Researcher: The target is a HEPN domain-containing protein from Eubacteriales.

Target sequence: MEHEYKIELSKRRIELAHERMNTAGILLDAGDYKSVANRLYYAIFSAMRAVLALDGFDSKKHSGIIARFRQSYIKTGTFSTEMSKIIDDLEVIREDSDYDDFYIISKEDVMLQYQRAEFFVSEVERYLQVQYSQT

Starting binder: QITIKELREELMKKYDELEEKFEEKPKDIEEEKKELEKIVYKSLDIAKYAINGPSKSVENLRIDAEDKFDDLEVEYDFLERKKEEIKKEKEKQ

Backbone model:
């Protein structure tokens, strides 16, 4: 896969991560906390896909994306282990809200997860800006 | 919360927009559109049977489909630019 194409794909995916963070903010203001958690998960998911685009890696399974990101970028020290905990927590919250009609997430919990997702996307974007400038 | 009907309408609208962009495309890109259409319709069937189960929500199916549409659009735009670059190089010779 051509290097220029990988960068273009990566740039679109990180842009999408920011769009999803913005949508999460709108949903937070509207008090739709389940939908916030969903968008926060997909924001960090797009950010992970943006990094993996530079490697030419993709997977149809969410678990494949997450496992590769952990192995190649967290286990290696490129990103802190805090980011692995952010992935874990958002996966759990998303799964609970999707399958449990009685699941309730507090405003405080959602605001915390929003800050953590913002940190995650920020760290990924910093890394990507360095990578984009090296070409 | 989005209904199955609303999801179908949204995905069909995005499919129509993508089809318009692909009007003068290579045949292999047209086959990618058909594969996406199959994924969309299978996703709708799965969501219909999983409404009361622990399976993937209709909203998640929509977002996953949007990711595929986004990827295809990037690929299309890239290929169109490369075709134009090749055309300009041939005209210089």

Modeller: All structures and binding effects here are computed rather than measured.

Researcher: Say whether K56S with I63L raises binding.

Modeller: It is predicted to, and this design becomes the template. The binder's Ile63, in helix 3, rests on the target's Tyr42. Leu63 keeps that contact, reaches Arg39 and forms a backbone hydrogen bond to Arg20, which also gains a salt bridge from the binder's Glu66. In the loop, Ser56 grazes the target's Asp98, where lysine had no steady partner. Leucine may fit better, but either mutation could be responsible.

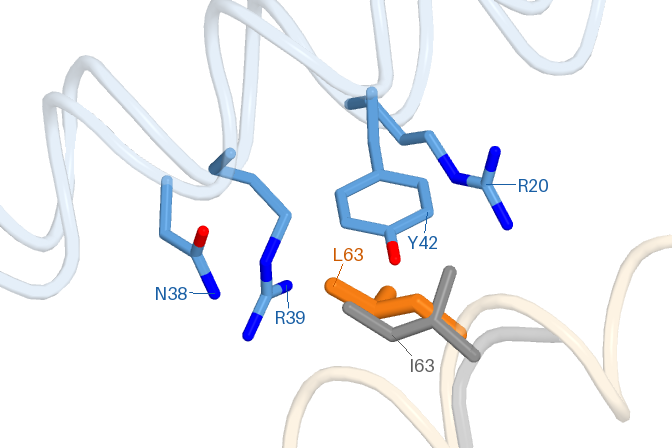
I63L beside the target's Arg20, Asn38, Arg39 and Tyr42, with the old side chain gray, the new one orange and target residues blue. Each close-up shows one of several predicted models, with close polar atoms joined by dashes; the text counts only contacts that most of the models share.

Researcher: What's the likely effect of N60E, D67E and F78N?

Modeller: Likely a large loss in binding, with no reliable placement of the binder. In the template, Asn60 hydrogen-bonds to the target's Asn38 and Asp98, Asp67 pairs with Arg20, and Phe78 lies against Glu2, Glu4 and Tyr5. Glutamate at 60 might repel Asp98, and asparagine lacks the ring's broad surface.

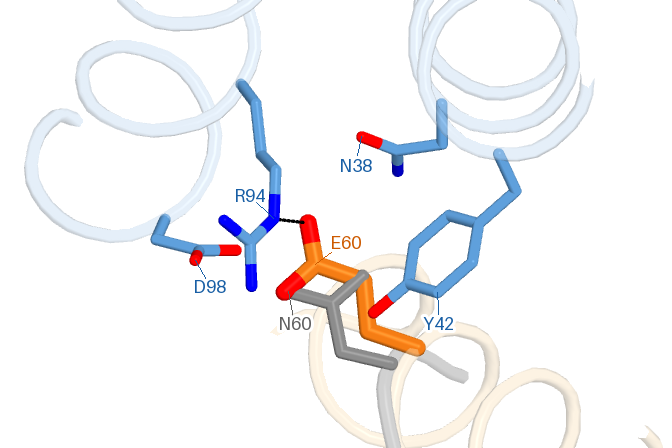
N60E with the target's Asn38, Tyr42, Arg94 and Asp98.

Researcher: Do D71P and F78Y weaken or strengthen binding?

Modeller: They weaken it sharply in the prediction. The binder's Asp71 forms salt bridges with the target's Arg13 and Arg49. Proline loses both and may distort helix 3. Tyr78 keeps the ring's contacts and adds a hydrogen bond to the target's Glu2, so proline is the likelier cause.

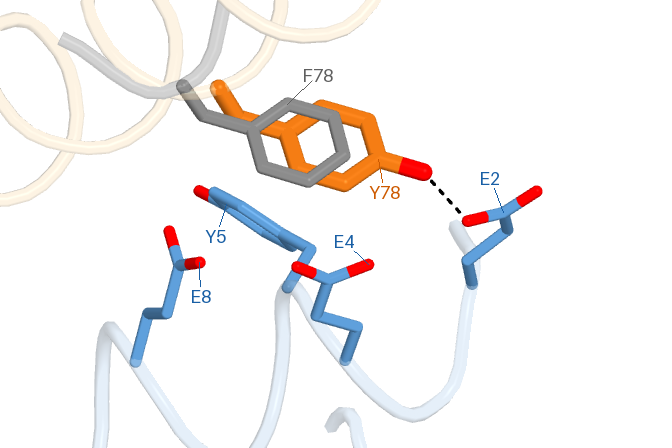
F78Y with the target's Glu2, Glu4, Tyr5 and Glu8.

Researcher: Say whether I39D raises binding.

Modeller: It does in the model, and it joins the template. Neither side chain at this helix 2 position steadily touches the target, so the effect is presumably indirect. Elsewhere, the binder's Arg8 and Pro54 pick up the target's Asp96 and Ser97, while Asn60 loses its bond to Asp98.

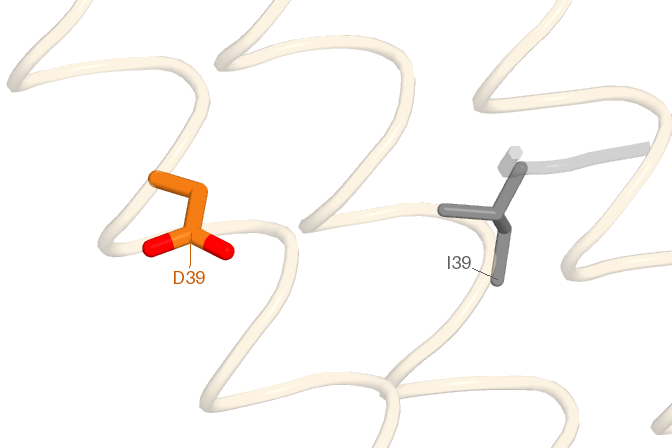
I39D, with the old binder laid onto the new pose and no target residue close enough to draw.

Researcher: What's the likely effect of P54A and F78A?

Modeller: Likely much weaker binding. Ala54 trades the loop's packing on the target's Ser97 and Asp100 for a backbone bond to Asp101. Ala78 still touches Tyr5 but no longer Glu4, and the binder's Arg81 and Lys82 lose their salt bridges to Glu4. The ring may help seat this end of helix 3.

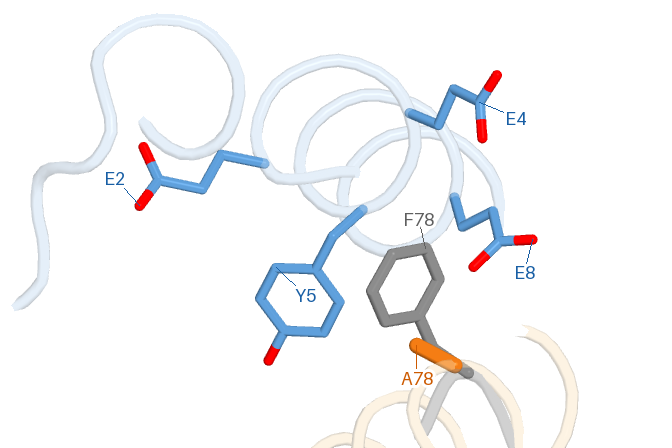
F78A with the target's Glu2, Glu4, Tyr5 and Glu8.

Researcher: Do D16W, L63F and D70E weaken or strengthen binding?

Modeller: They are predicted to weaken it. Trp16, in helix 1, gives up aspartate's salt bridge to the target's Lys60, and the binder's Arg8 loses Asp96. Phe63 and Glu70 keep their predecessors' contacts. The lost charge pairs may explain the drop, though the mutations can't be separated.

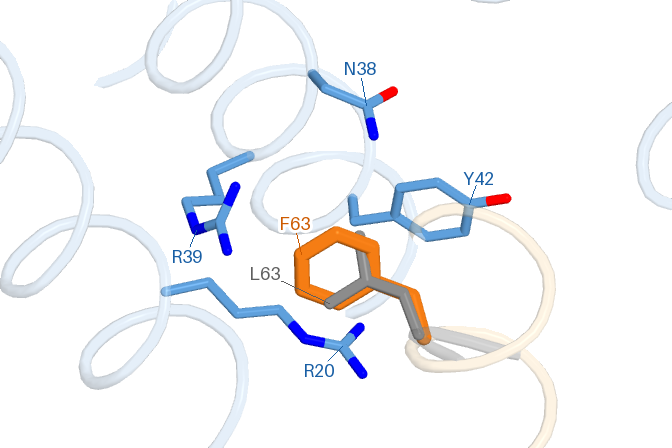
L63F with the target's Arg20, Asn38, Arg39 and Tyr42.

Researcher: Say whether E59L, D70A and E75K raise binding.

Modeller: They don't; predicted binding is about flat, so the template stays. Leu59 packs on the target's Asn38 instead of pairing with Arg39, Ala70 touches Arg12 without the former salt bridge, and Lys75 rests on Tyr5 as glutamate did. Those two bridges seem dispensable, unless the changes offset one another.

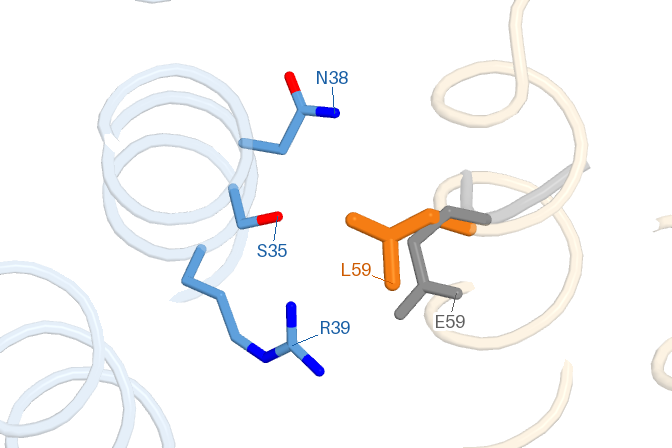
E59L with the target's Ser35, Asn38 and Arg39.

Researcher: What's the likely effect of D16Y, D64L and F78V?

Modeller: A steep predicted loss, with no dependable pose to inspect. The binder's Asp64 hydrogen-bonds to the target's Tyr42 and His62 and pairs with Arg94, none of which a leucine side chain can do. The design also removes the charge facing the target's Lys60 and the ring against Tyr5.

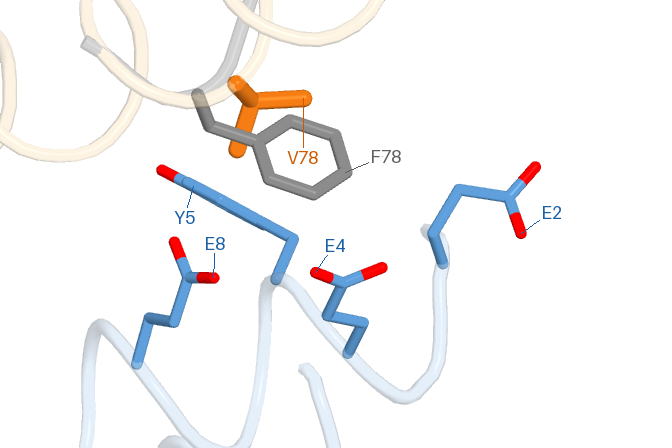
F78V laid onto the template's pose, with the target's Glu2, Glu4, Tyr5 and Glu8.

Researcher: Do D71Q, V74D and E75W weaken or strengthen binding?

Modeller: They are expected to weaken it greatly, and the pose is again uncertain. Gln71 has no charge for the target's Arg13 and Arg49. The binder's Val74 nestles among Tyr5, Glu8, Leu9 and Arg12, where aspartate is probably costly to bury. Trp75 also adds bulk beside Tyr5.

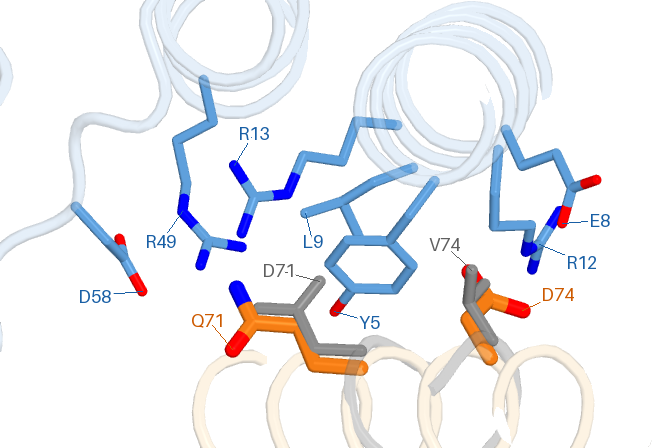
D71Q and V74D laid onto the template's pose, with the target's Tyr5, Glu8, Leu9, Arg12, Arg13, Arg49 and Asp58.

Researcher: Say whether I29A, E75L and D77N raise binding.

Modeller: They do in the prediction, and all three enter the template. Only position 75 touches the target steadily, and leucine may suit the Tyr5 ring better than glutamate. Helix 2 also engages: the binder's Asp39, Asp45 and Ile46 meet the target's Met1, Lys60 and Asp58, respectively, while contacts from the binder's Arg8, Asp16 and Pro54 lapse. No single mutation can take the credit.

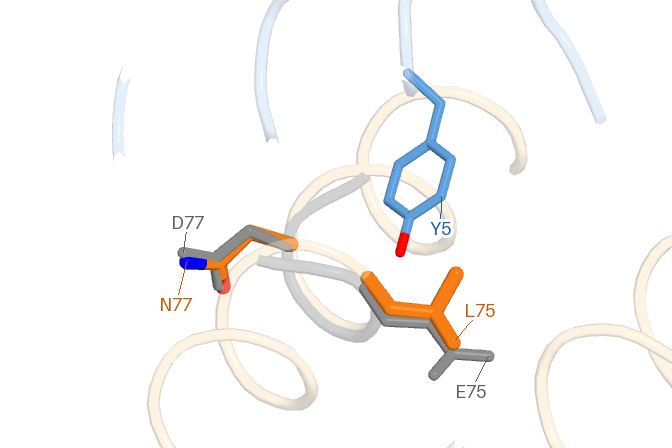
E75L and D77N with the target's Tyr5.

Researcher: What's the likely effect of Y49F, D64K and F78T?

Modeller: Likely a major loss in binding. Phe49 packs on the target's Lys60 as tyrosine did. Lys64 finds a salt bridge with Asp96 but loses the hydrogen bonds to Tyr42 and His62, while Thr78 keeps only Tyr5. The new bridge apparently can't make up for these losses.

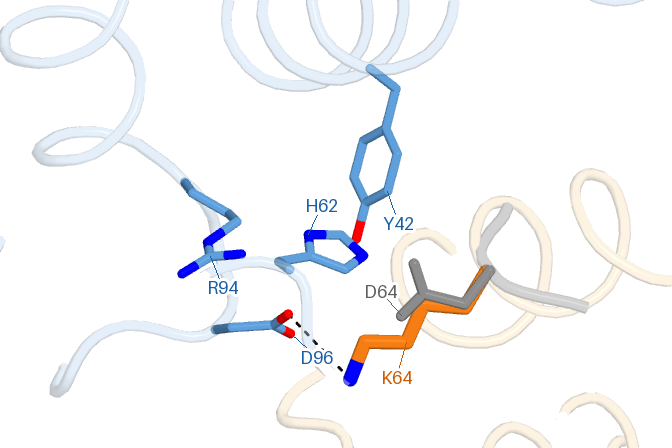
D64K with the target's Tyr42, His62, Arg94 and Asp96.

Researcher: Does I46K weaken or strengthen binding?

Modeller: It weakens it in the model. Ile46 packs on the target's Asp58, but lysine makes no steady contact despite its complementary charge. The binder's Asp39, Asp45 and Tyr49 also lose their partners, suggesting that isoleucine helps seat helix 2.

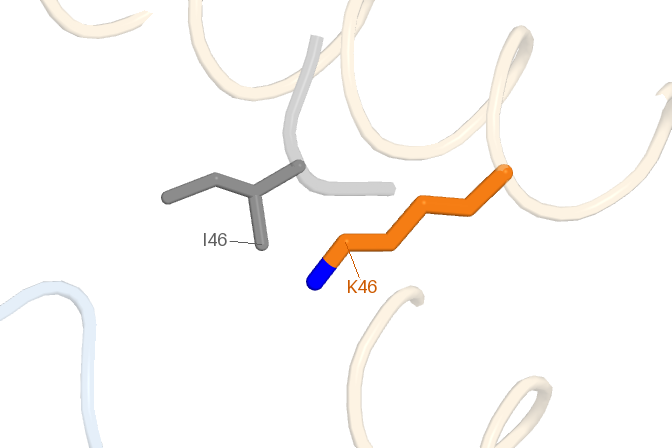
I46K, with the old binder laid onto the new pose and no target residue near enough to show.

Researcher: Say whether A65L raises binding.

Modeller: It doesn't; predicted binding falls. Neither residue at this helix 3 position has a steady target contact, yet the binder's Asp39, Asp45 and Ile46 lose theirs. The extra bulk may shift the binder's helices, but the contacts don't establish that.

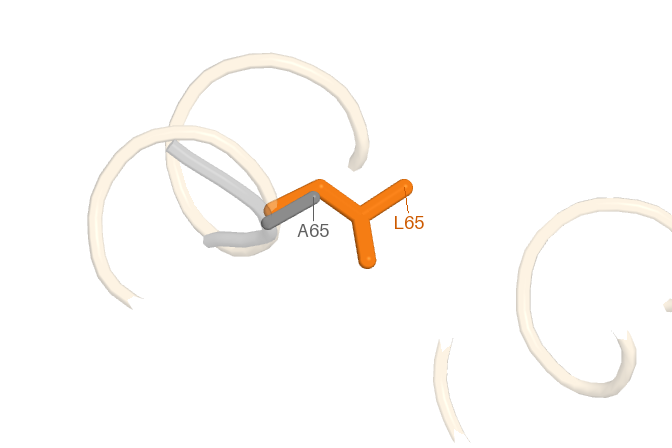
A65L, with no target residue close enough to draw.

Researcher: What's the likely effect of D71E?

Modeller: Likely no real change, so Asp71 stays. Glutamate loses the packing on the target's Leu9 but keeps both bridges to Arg13 and Arg49, suggesting that charge matters more than length here. Several helix 2 contacts lapse too, while the binder's Met12 and Asp16 reach the target's Lys60.

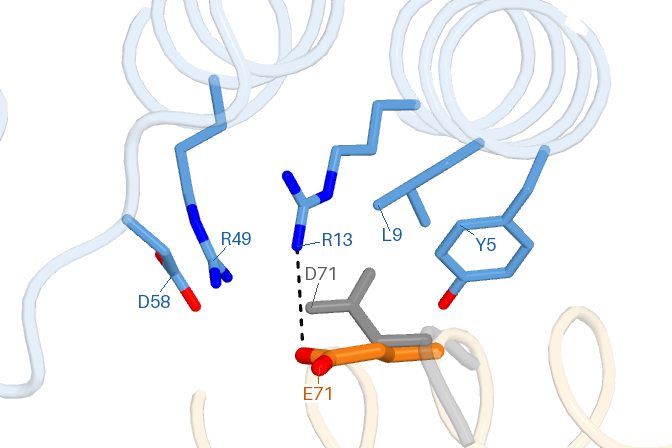
D71E with the target's Tyr5, Leu9, Arg13, Arg49 and Asp58.

Researcher: Do K42Y, D71W and F78Y weaken or strengthen binding?

Modeller: They weaken it heavily in the prediction. Tyr42 in the binder's helix 2 gains a hydrogen bond to the target's Asp58 backbone, Trp71 gains one to Tyr5, and Tyr78 one to the Met1 backbone. Tryptophan, however, forfeits both arginine bridges, a plausible cause of the loss.

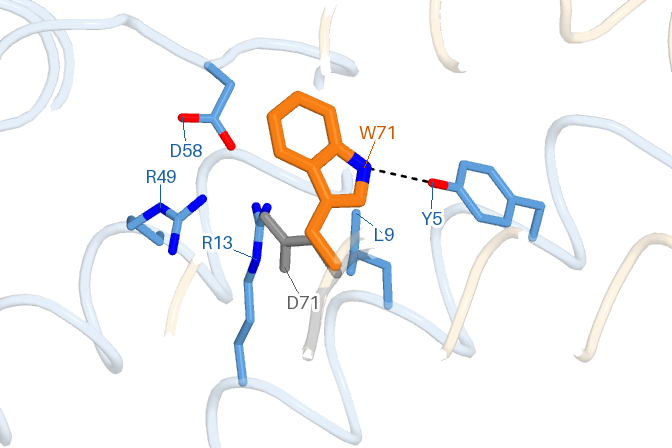
D71W with the target's Tyr5, Leu9, Arg13, Arg49 and Asp58.

Researcher: Say whether K14R and L79R raise binding.

Modeller: They don't; modelled binding drops. Neither position, in helices 1 and 3, steadily touches the target before or after. Several helix 2 contacts disappear, but that also happens with D71E at no clear cost, so the reason is unclear.

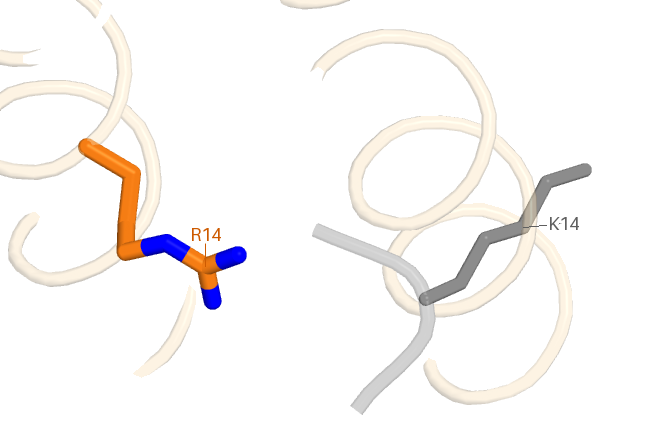
K14R, with the old binder laid onto the new pose and no target residue near enough to show.

Researcher: Which design is best overall?

Modeller: The one carrying I29A, I39D, K56S, I63L, E75L and D77N. It has a confidently modelled interface and is predicted to bind far better than the start.

Final sequence: QITIKELREELMKKYDELEEKFEEKPKDAEEEKKELEKDVYKSLDIAKYAINGPSSSVENLRLDAEDKFDDLEVLYNFLERKKEEIKKEKEKQ

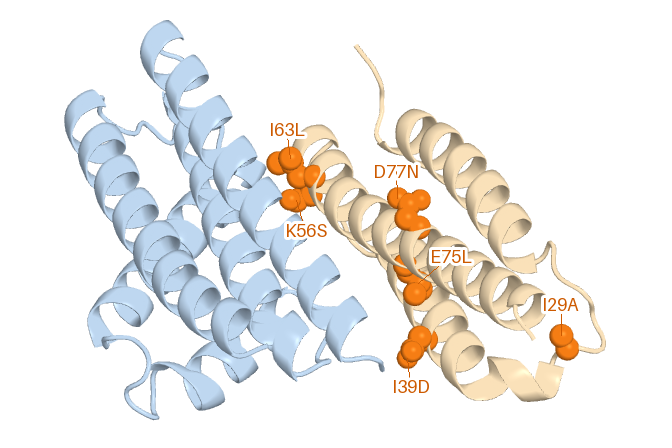
The whole final complex, with the target pale blue, the binder pale orange and side chains that differ from the start as orange spheres.

Researcher: What does this target want from a binder?

Modeller: The predictions favor an interface carried by helix 3. They favor an acid at 71 for the target's Arg13 and Arg49, Asp64 for Tyr42 and His62, and Asn60 for Asn38 and Asp98. Nonpolar packing comes from Leu63 on the target's Tyr42 and from Val74, Leu75 and Phe78 around Tyr5. Much of this is inferred from combined mutations: every design replacing Phe78 fares far worse, for example, but none changes it alone.

The binder's acids at 59 and 70 look more negotiable, while Ile46 and the small Ala65 are worth keeping. The predictions argue against removing the charge at 71, replacing Asp64 with a nonpolar or positive residue, putting a charge at 74, or shrinking the side chain at 78.